Mutations in a minibinder against a McjB C-terminal domain-containing protein

The target was the microcin J25-processing protein McjB C-terminal domain-containing protein from Actinomycetes.

Target sequence: MTVPAEVPVRGRELPRAVADYLRIGRAFRAGGLAAALPLLPPVDPRRPRRALRDEATAFCARAAAWQIQGLARTVAGAHLCLHESLGVCAALRGLGFDAEVVIGYPVIEHSDGSEELHAWPALGDLPLVGRGGERPLGYVELLRYPQEG

Starting binder: MKKEVSEFERLYYKKRALKAEKKLKKFLQEVLNKDLTEEEIQEEAKEYKEHLEDIKEYAEVLRKNQ

The two are predicted to dock like this:
């Protein structure tokens, strides 16, 4: 798999990405999703190859998401999946990835026993966290943010 | 297994599942529009489990008919 040089996230980009994560996280804690959603940044247009929704771009976005989530947890602690998905999505959009937050519910029994509401960041139909992507058949997508008008 | 019976059964449960999905989306949007912490969202969202039965029935019908 060949990835153009401008698609992978560089280490010097991570502090801003973490700042974006923390900013939307604080808004979500203070005023819920209604306060957080206006703070989702627009996709940064300066790296247009990052806005593609292909597997190579998703691979780079997952690598960045893993680093951003780890740094944010170190600085501010772990949070539940909607909070962290908002944070990752905000950070990735500020880096130029066309990320969205998906909210879904499992409709098939999973080996981990999860029956709770789940949220995850996604690039189109490609999940950006989890081991190799979650199985689409095991979840009903209910909502996606930002909502397209 | 008869395809005509299976397709009628499949379409019947699909229609019910789509109706339940619309109700579930509306319910969840109302919960998410409240000023709630994520922990409170998860607690309130437990009530939407009662809206999932028709969706789960359709998933089961699809699994049985493969």
């Amino acid at each position: 798999m060949t990835v153009p040089a401008e698609v992978p996230v560089r280490g010097r980009e991570l502090p801003r990405a973490v700042a974006d994560y923390l900013r939307i996280g604080r808004a979500f804690r203070a005023g819920g999703l209604a306060a957080a959603l206006p703070l989702l940044p627009p996709v940064d247009p300066r790296r247009p190859r990052r806005a593609l929704r292909d597997e190579a771009t998703a691979f780079c976005a997952r690598a960045a998401a893993w680093q951003i989530q780890g740094l944010a947890r170190t600085v501010a602690g772990a949070h539940l999946c909607l909070h962290e998905s908002l944070g990752v999505c905000a950070a990735l959009r500020g880096l130029g990835f066309d990320a969205e937050v998906v909210i879904g519910y499992p409709v098939i029994e999973h080996s981990d026993g999860s029956e709770e509401l789940h949220a995850w960041p996604a690039l189109g139909d490609l999940p950006l966290v989890g081991r190799g992507g979650e199985r689409p058949l095991g979840y009903v997508e209910l909502l996606r943010y930002p909502q397209e008008g | 297994m008869k395809k005509e019976v299976s397709e009628f059964e499949r379409l019947y449960y699909k229609k019910r599942a789509l109706k339940a999905e619309k109700k579930l989306k509306k319910f969840l949007q109302e919960v998410l529009n409240k000023d709630l912490t994520e922990e409170e969202i998860q607690e309130e969202a437990k009530e939407y489990k009662e809206h999932l039965e028709d969706i789960k029935e359709y998933a089961e019908v699809l699994r049985k008919n493969q």

All structures and binding effects described here were computed, not observed in experiments.

1. Consider K25E with L52F. Binder K25 had rested against target L142, and binder L52 against target Y105. Relative to the running best, still the starting design, predicted affinity was lowered. The variant could not be placed reliably on the target, and either the charge reversal or the bulkier ring may have been responsible.

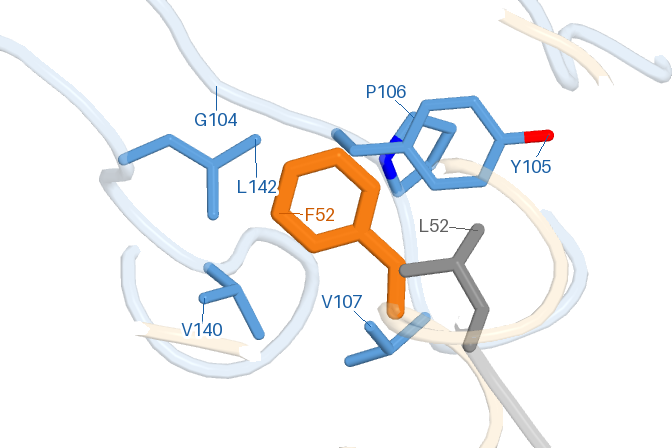
L52F near target Y105, V107 and L142, overlaid on the earlier pose, with the old side chain gray, the new one orange and target residues blue. The close-ups each come from a single predicted structure, whose polar contacts are dashed; the description keeps to bonds found in a majority of the models.

2. E38D was paired with I55F. Binder E38 had lain against target F28, L80 and L82 and hydrogen-bonded to the backbone of C81, L82 and H83, while binder I55 grazed target V107 and V140. Predicted binding came out weaker than for the running best. No dependable pose emerged. Aspartate is one carbon shorter than glutamate and may not have reached that backbone.

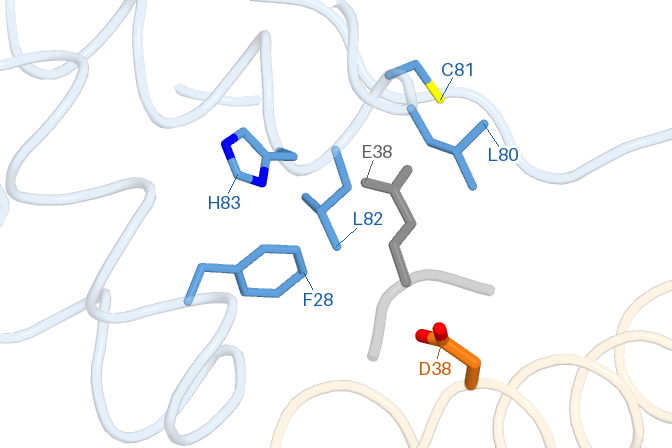
E38D with target F28 and L80 to H83, overlaid on the earlier pose.

3. Q29H and K56R changed binder residues that had contacted target L143 and V107, respectively. In the model, this binder engaged the target less tightly than the running best did. Its placement was uncertain, and the contacts did not explain the loss.

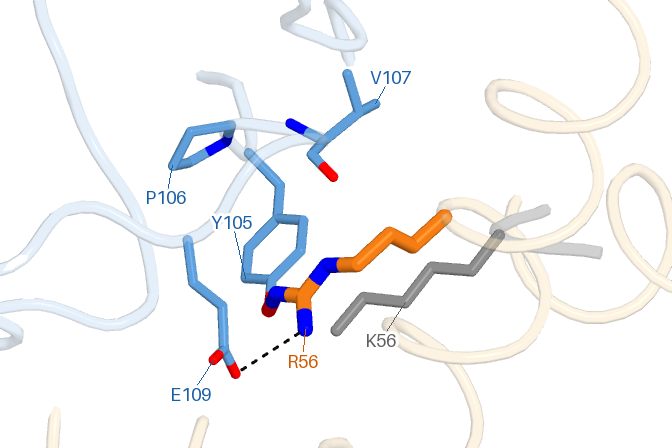
K56R near target Y105, P106, V107 and E109.

4. L32W with E38N altered the binder leucine touching target L33 and the glutamate bonded to the target backbone at C81 to H83. The pair was worth a look because it impaired predicted binding. The complex was poorly defined. Asparagine lacks glutamate's reach and charge, though the large tryptophan could also have interfered.

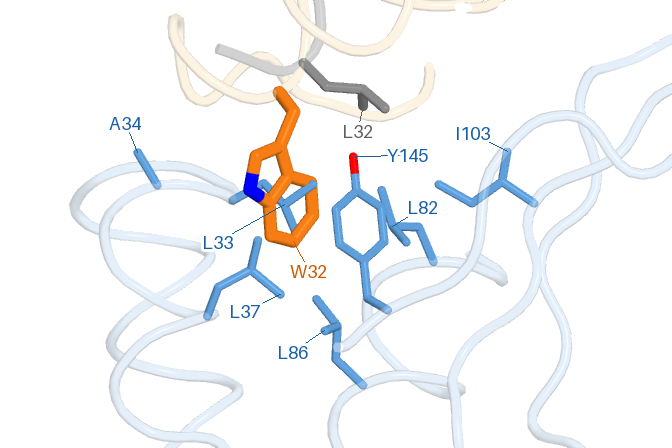
L32W among target L33, A34, L37 and Y145, overlaid on the earlier pose.

5. L32R and E39D replaced binder side chains that had leaned on target L33 and L80, respectively. The computed outcome, with the running best as the point of comparison, was a loss. No clear binding mode remained. Arginine may have suited its largely nonpolar surroundings poorly, or the shorter aspartate may have lost hold of L80.

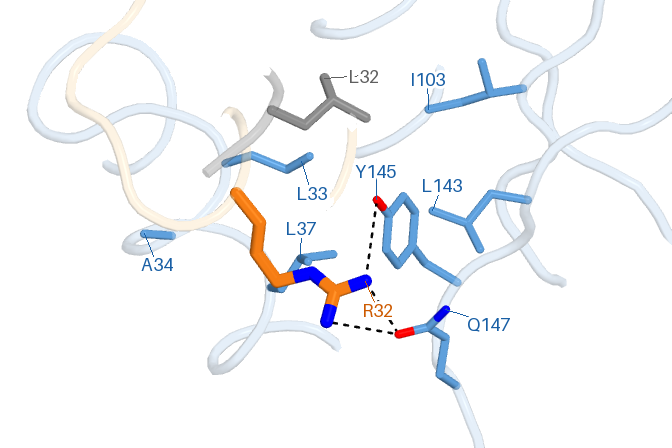
L32R near target L33, L37, L143 and Y145.

6. L32I came with I41Q, where binder L32 had met target L33 and binder I41 had met target F28. According to the prediction, the variant bound worse than the running best. It had no trustworthy pose. Isoleucine branches closer to the backbone than leucine, and glutamine is polar, so either could have disturbed the hydrophobic packing.

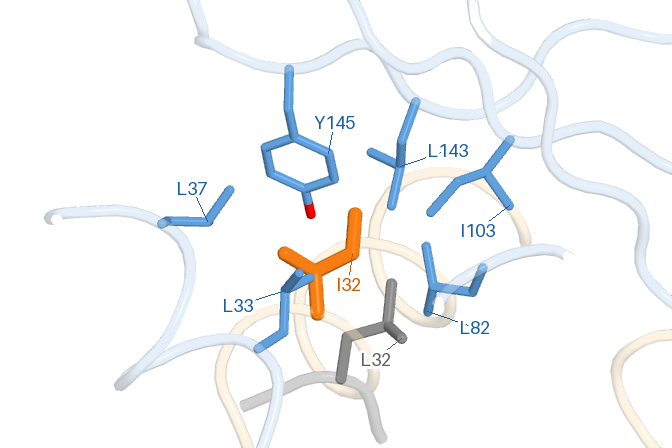
L32I near target L33, L37, L82 and I103, overlaid on the earlier pose.

7. Consider Y48E with L52D, at two binder positions that had both pressed against target Y105. Predicted affinity was lowered relative to the running best. The binder found no settled position, plausibly because two carboxylates made poor substitutes for the ring and aliphatic chain that had covered the tyrosine.

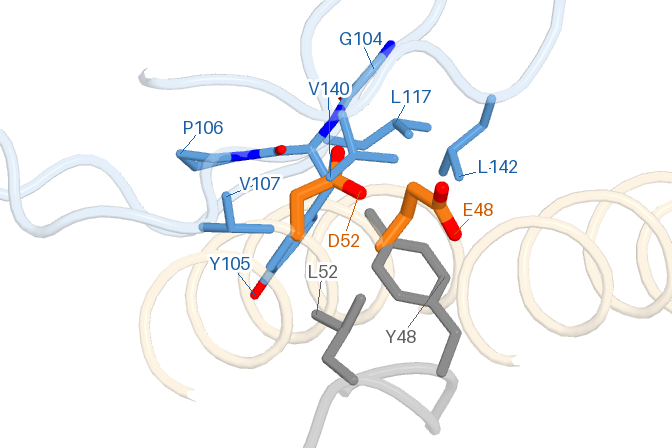
Y48E and L52D around target Y105, V107 and L117, overlaid on the earlier pose.

8. Q29L was combined with N33K. Binder Q29 had touched target L143, and binder N33 had no consistent target contact. Computed binding came out stronger than for the running best, and both mutations were carried forward. Binder L29 kept the contact with target L143, while K33 remained unengaged. A leucine against a leucine probably buried nonpolar surface better, although the two mutations were not separated.

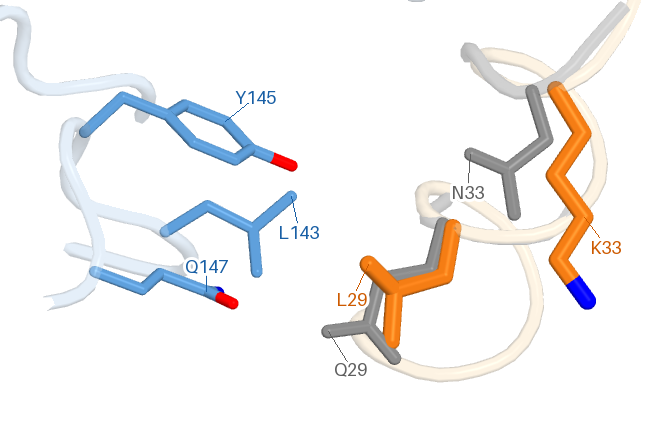
Q29L and N33K with target L143, Y145 and Q147.

9. L32S and Q42N shortened two binder side chains: L32 had contacted target L33, and Q42 had lain against target L117 and hydrogen-bonded to its backbone. This binder was predicted to engage the target far less tightly than the running best did. Its pose was unresolved. Asparagine may have fallen short of the L117 backbone, but this pair alone could not assign the cause.

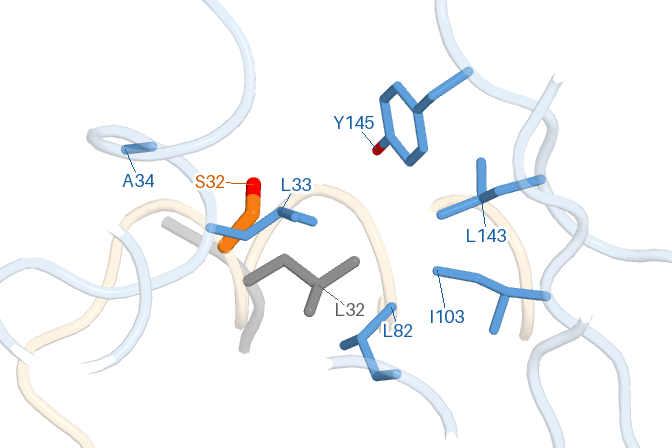
L32S near target L33, A34 and Y145, overlaid on the earlier pose.

10. E21V accompanied L28Y. Binder E21 had brushed target V140, E141 and L142, and binder L28 had nestled among target L117, L142 and L143. The pair merited a look because it severely impaired modelled binding. No reliable complex formed. Tyrosine's larger ring and hydroxyl may have fitted badly among those leucines.

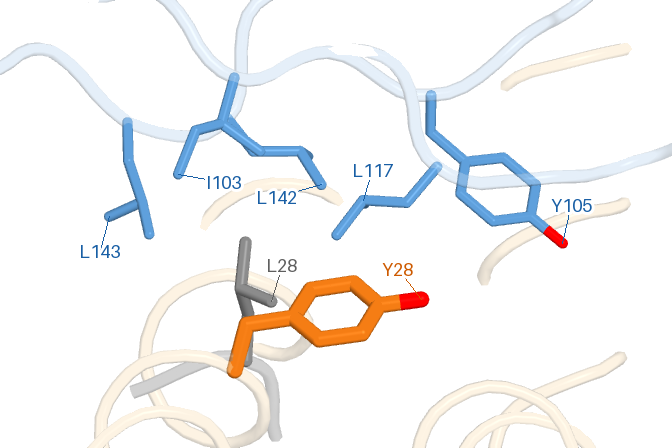
L28Y among target I103, L117, L142 and L143.

11. L32N with E38D revisited the binder's contact with target L33 and its hydrogen bonds to target C81 to H83. Against the running best, the predicted outcome was a large loss. The pose was again indeterminate. E38D had now lost with two different partners, consistent with a need for glutamate's full length.

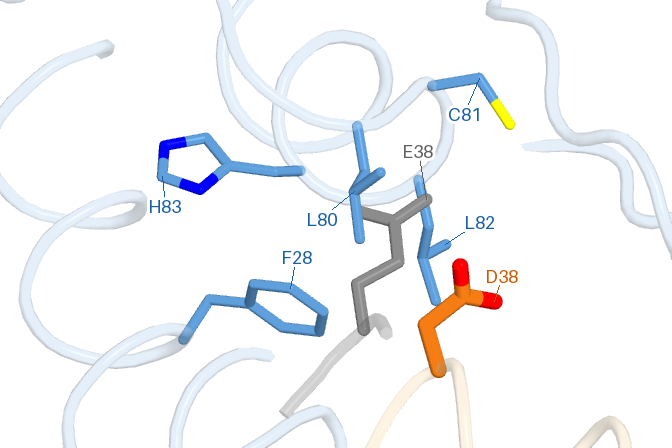
E38D beside target F28, L80, C81, L82 and H83.

12. K25M was made with A45S. Binder K25 had touched target L142, while binder A45 sat against target L117 and made a backbone hydrogen bond to target Y105. According to the prediction, the variant bound far worse than the running best. It could not be positioned with confidence. A hydroxyl may have been unwelcome so close to L117, and serine also favors helix less than alanine does.

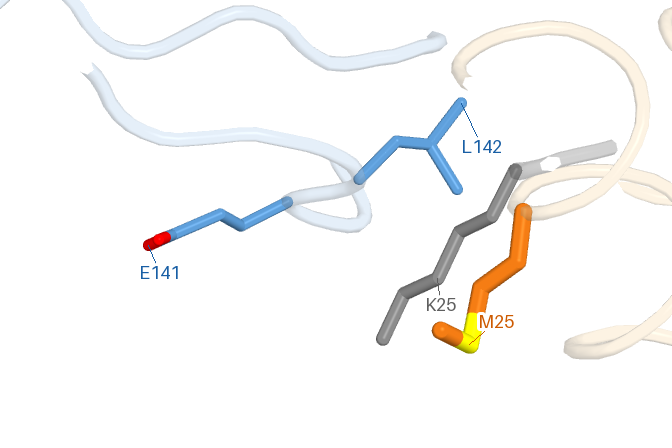
K25M near target E141 and L142, overlaid on the earlier pose.

13. Consider L29Q with L32M, at the binder leucines contacting target L143 and L33, respectively. Relative to the running best, predicted affinity was sharply lowered. No convincing pose was found. Restoring glutamine while keeping K33 fitted the idea that L29 had helped, though the methionine confounded the comparison.

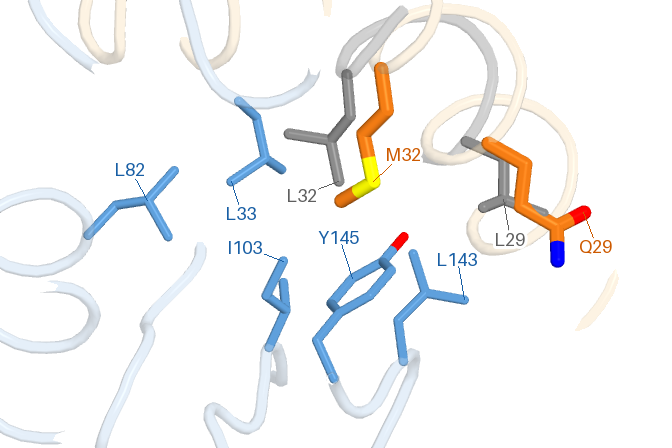
L29Q and L32M with target L33, I103, L143 and Y145.

14. A20G was paired with L32S. Binder A20 had no lasting target contact, and binder L32 had rested on target L33. Predicted binding came out far stronger than for the running best, and both mutations were kept. G20 made no steady contact, but S32 touched target L33 and Y145 and formed a backbone-to-backbone hydrogen bond with target A34. Binder L28 gained a backbone hydrogen bond to target Y145, L29 reached target Q147, and binder K34 bonded backbone to backbone with target L33. Binder L28 lost target L117, and I41 lost target F28. The small serine may have let the end of the first helix settle closer. Yet L32S had lost heavily alongside Q42N, so either Q42N was costly or the gain depended on G20.

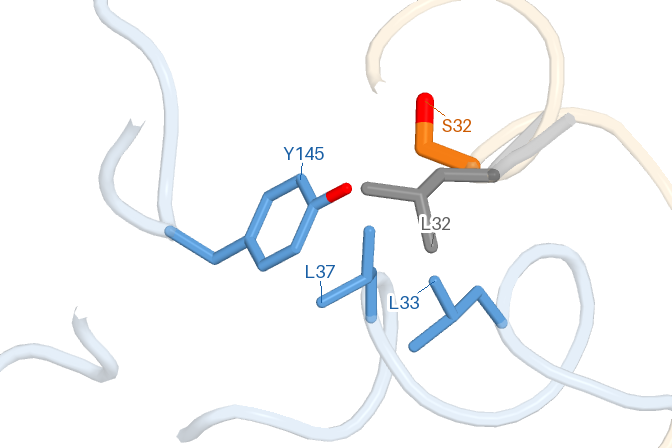
L32S with target L33, L37 and Y145, the old binder overlaid on the new pose.

15. L29F and V31M enlarged two binder residues: L29 had contacted target L143 and Q147, and V31 had only skimmed target L33. In the model, this binder engaged the target far less tightly than the running best did. Its placement was unreliable, perhaps because added bulk prevented the helix end from approaching closely.

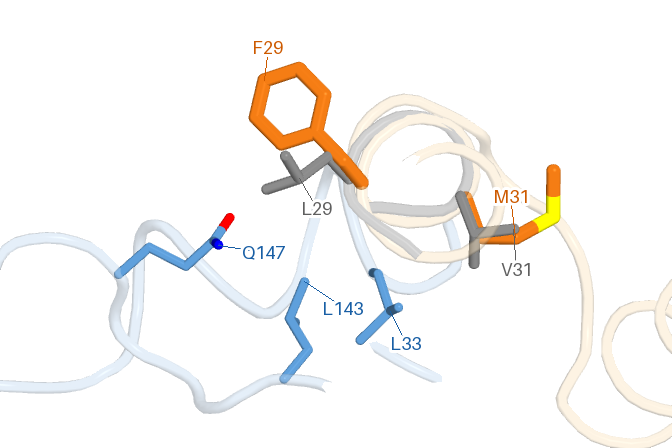
L29F and V31M near target L33, L143 and Q147.

16. E21K came with V31A, where binder E21 had lightly touched target E141 and binder V31 had lightly touched target L33. The pair was worth a look because it improved predicted binding, and both mutations were carried forward. K21 hydrogen-bonded to the backbone of target E141, and A31 still grazed target L33. Binder K25 shifted from target L142 to L143, R63 gained target I108, and K34 lost its backbone bond with target L33. Replacing a negative charge near E141 with a hydrogen-bond donor offered a likely explanation, though V31A may have contributed.

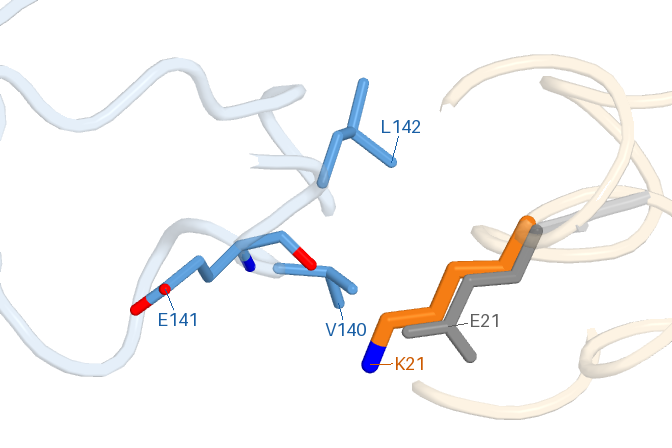
E21K beside target V140, E141 and L142.

17. E38R was combined with I41L. Binder E38 had contacted target F28, L80 and L82 and bonded to the backbone of C81 to H83, while binder I41 barely reached target L33 and L82. Compared with the running best, the computed outcome was a large loss. No well-defined pose remained. Backbone NH groups probably held the glutamate's carboxylate, and arginine cannot accept their hydrogen bonds in the same way.

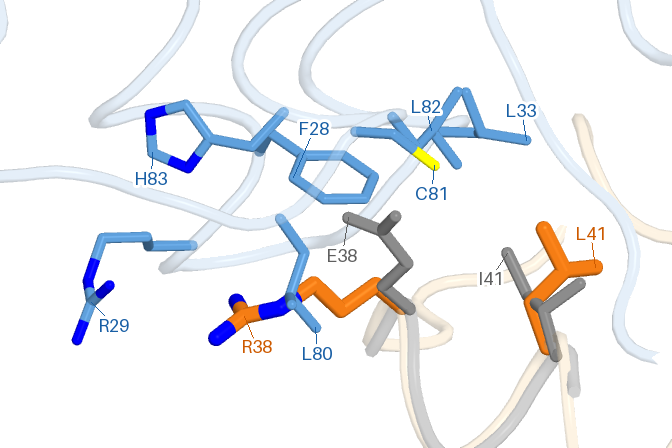
E38R and I41L with target F28, L33 and L80 to H83.

The best design overall was variant 16, carrying A20G, E21K, Q29L, V31A, L32S and N33K. It had a confidently modelled interface and was predicted to bind far better than the starting design.

Final binder: MKKEVSEFERLYYKKRALKGKKKLKKFLLEASKKDLTEEEIQEEAKEYKEHLEDIKEYAEVLRKNQ

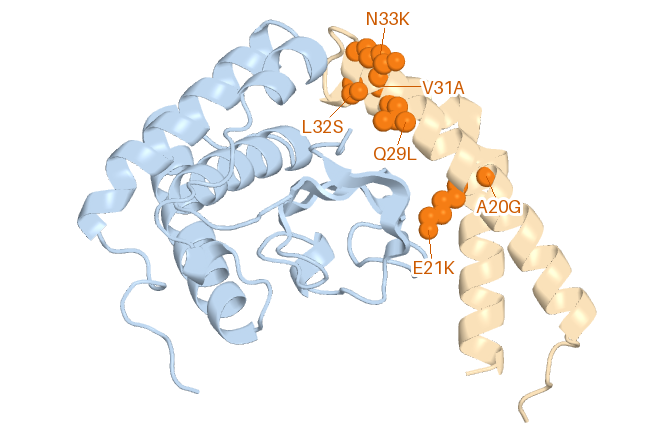
The final complex, with the target pale blue, the binder pale orange and side chains that differ from the start as orange spheres.

For this target, the predictions favor nonpolar packing combined with hydrogen bonds to its backbone, although every mutation was tested in a pair. On the binder's first helix, they favor leucines at 24, 28 and 29 against target I103, L142 and L143, and lysine at 21 for the backbone of target E141. Small residues at 31 and 32 suited the region around target L33, A34 and Y145, with S32 gaining only alongside G20.

On the second helix, they favor glutamate at 38 for the target backbone at C81 to H83, glutamine at 42 and alanine at 45 against target L117, and leucine at 52 on target Y105. Binder K56 added a salt bridge to target E115, and R63 a hydrogen bond to the backbone of target V107.

The predictions argue against shortening E38 or Q42, reversing the charge at 38, putting aromatic rings at 28 or 29, and placing acidic binder residues over target Y105.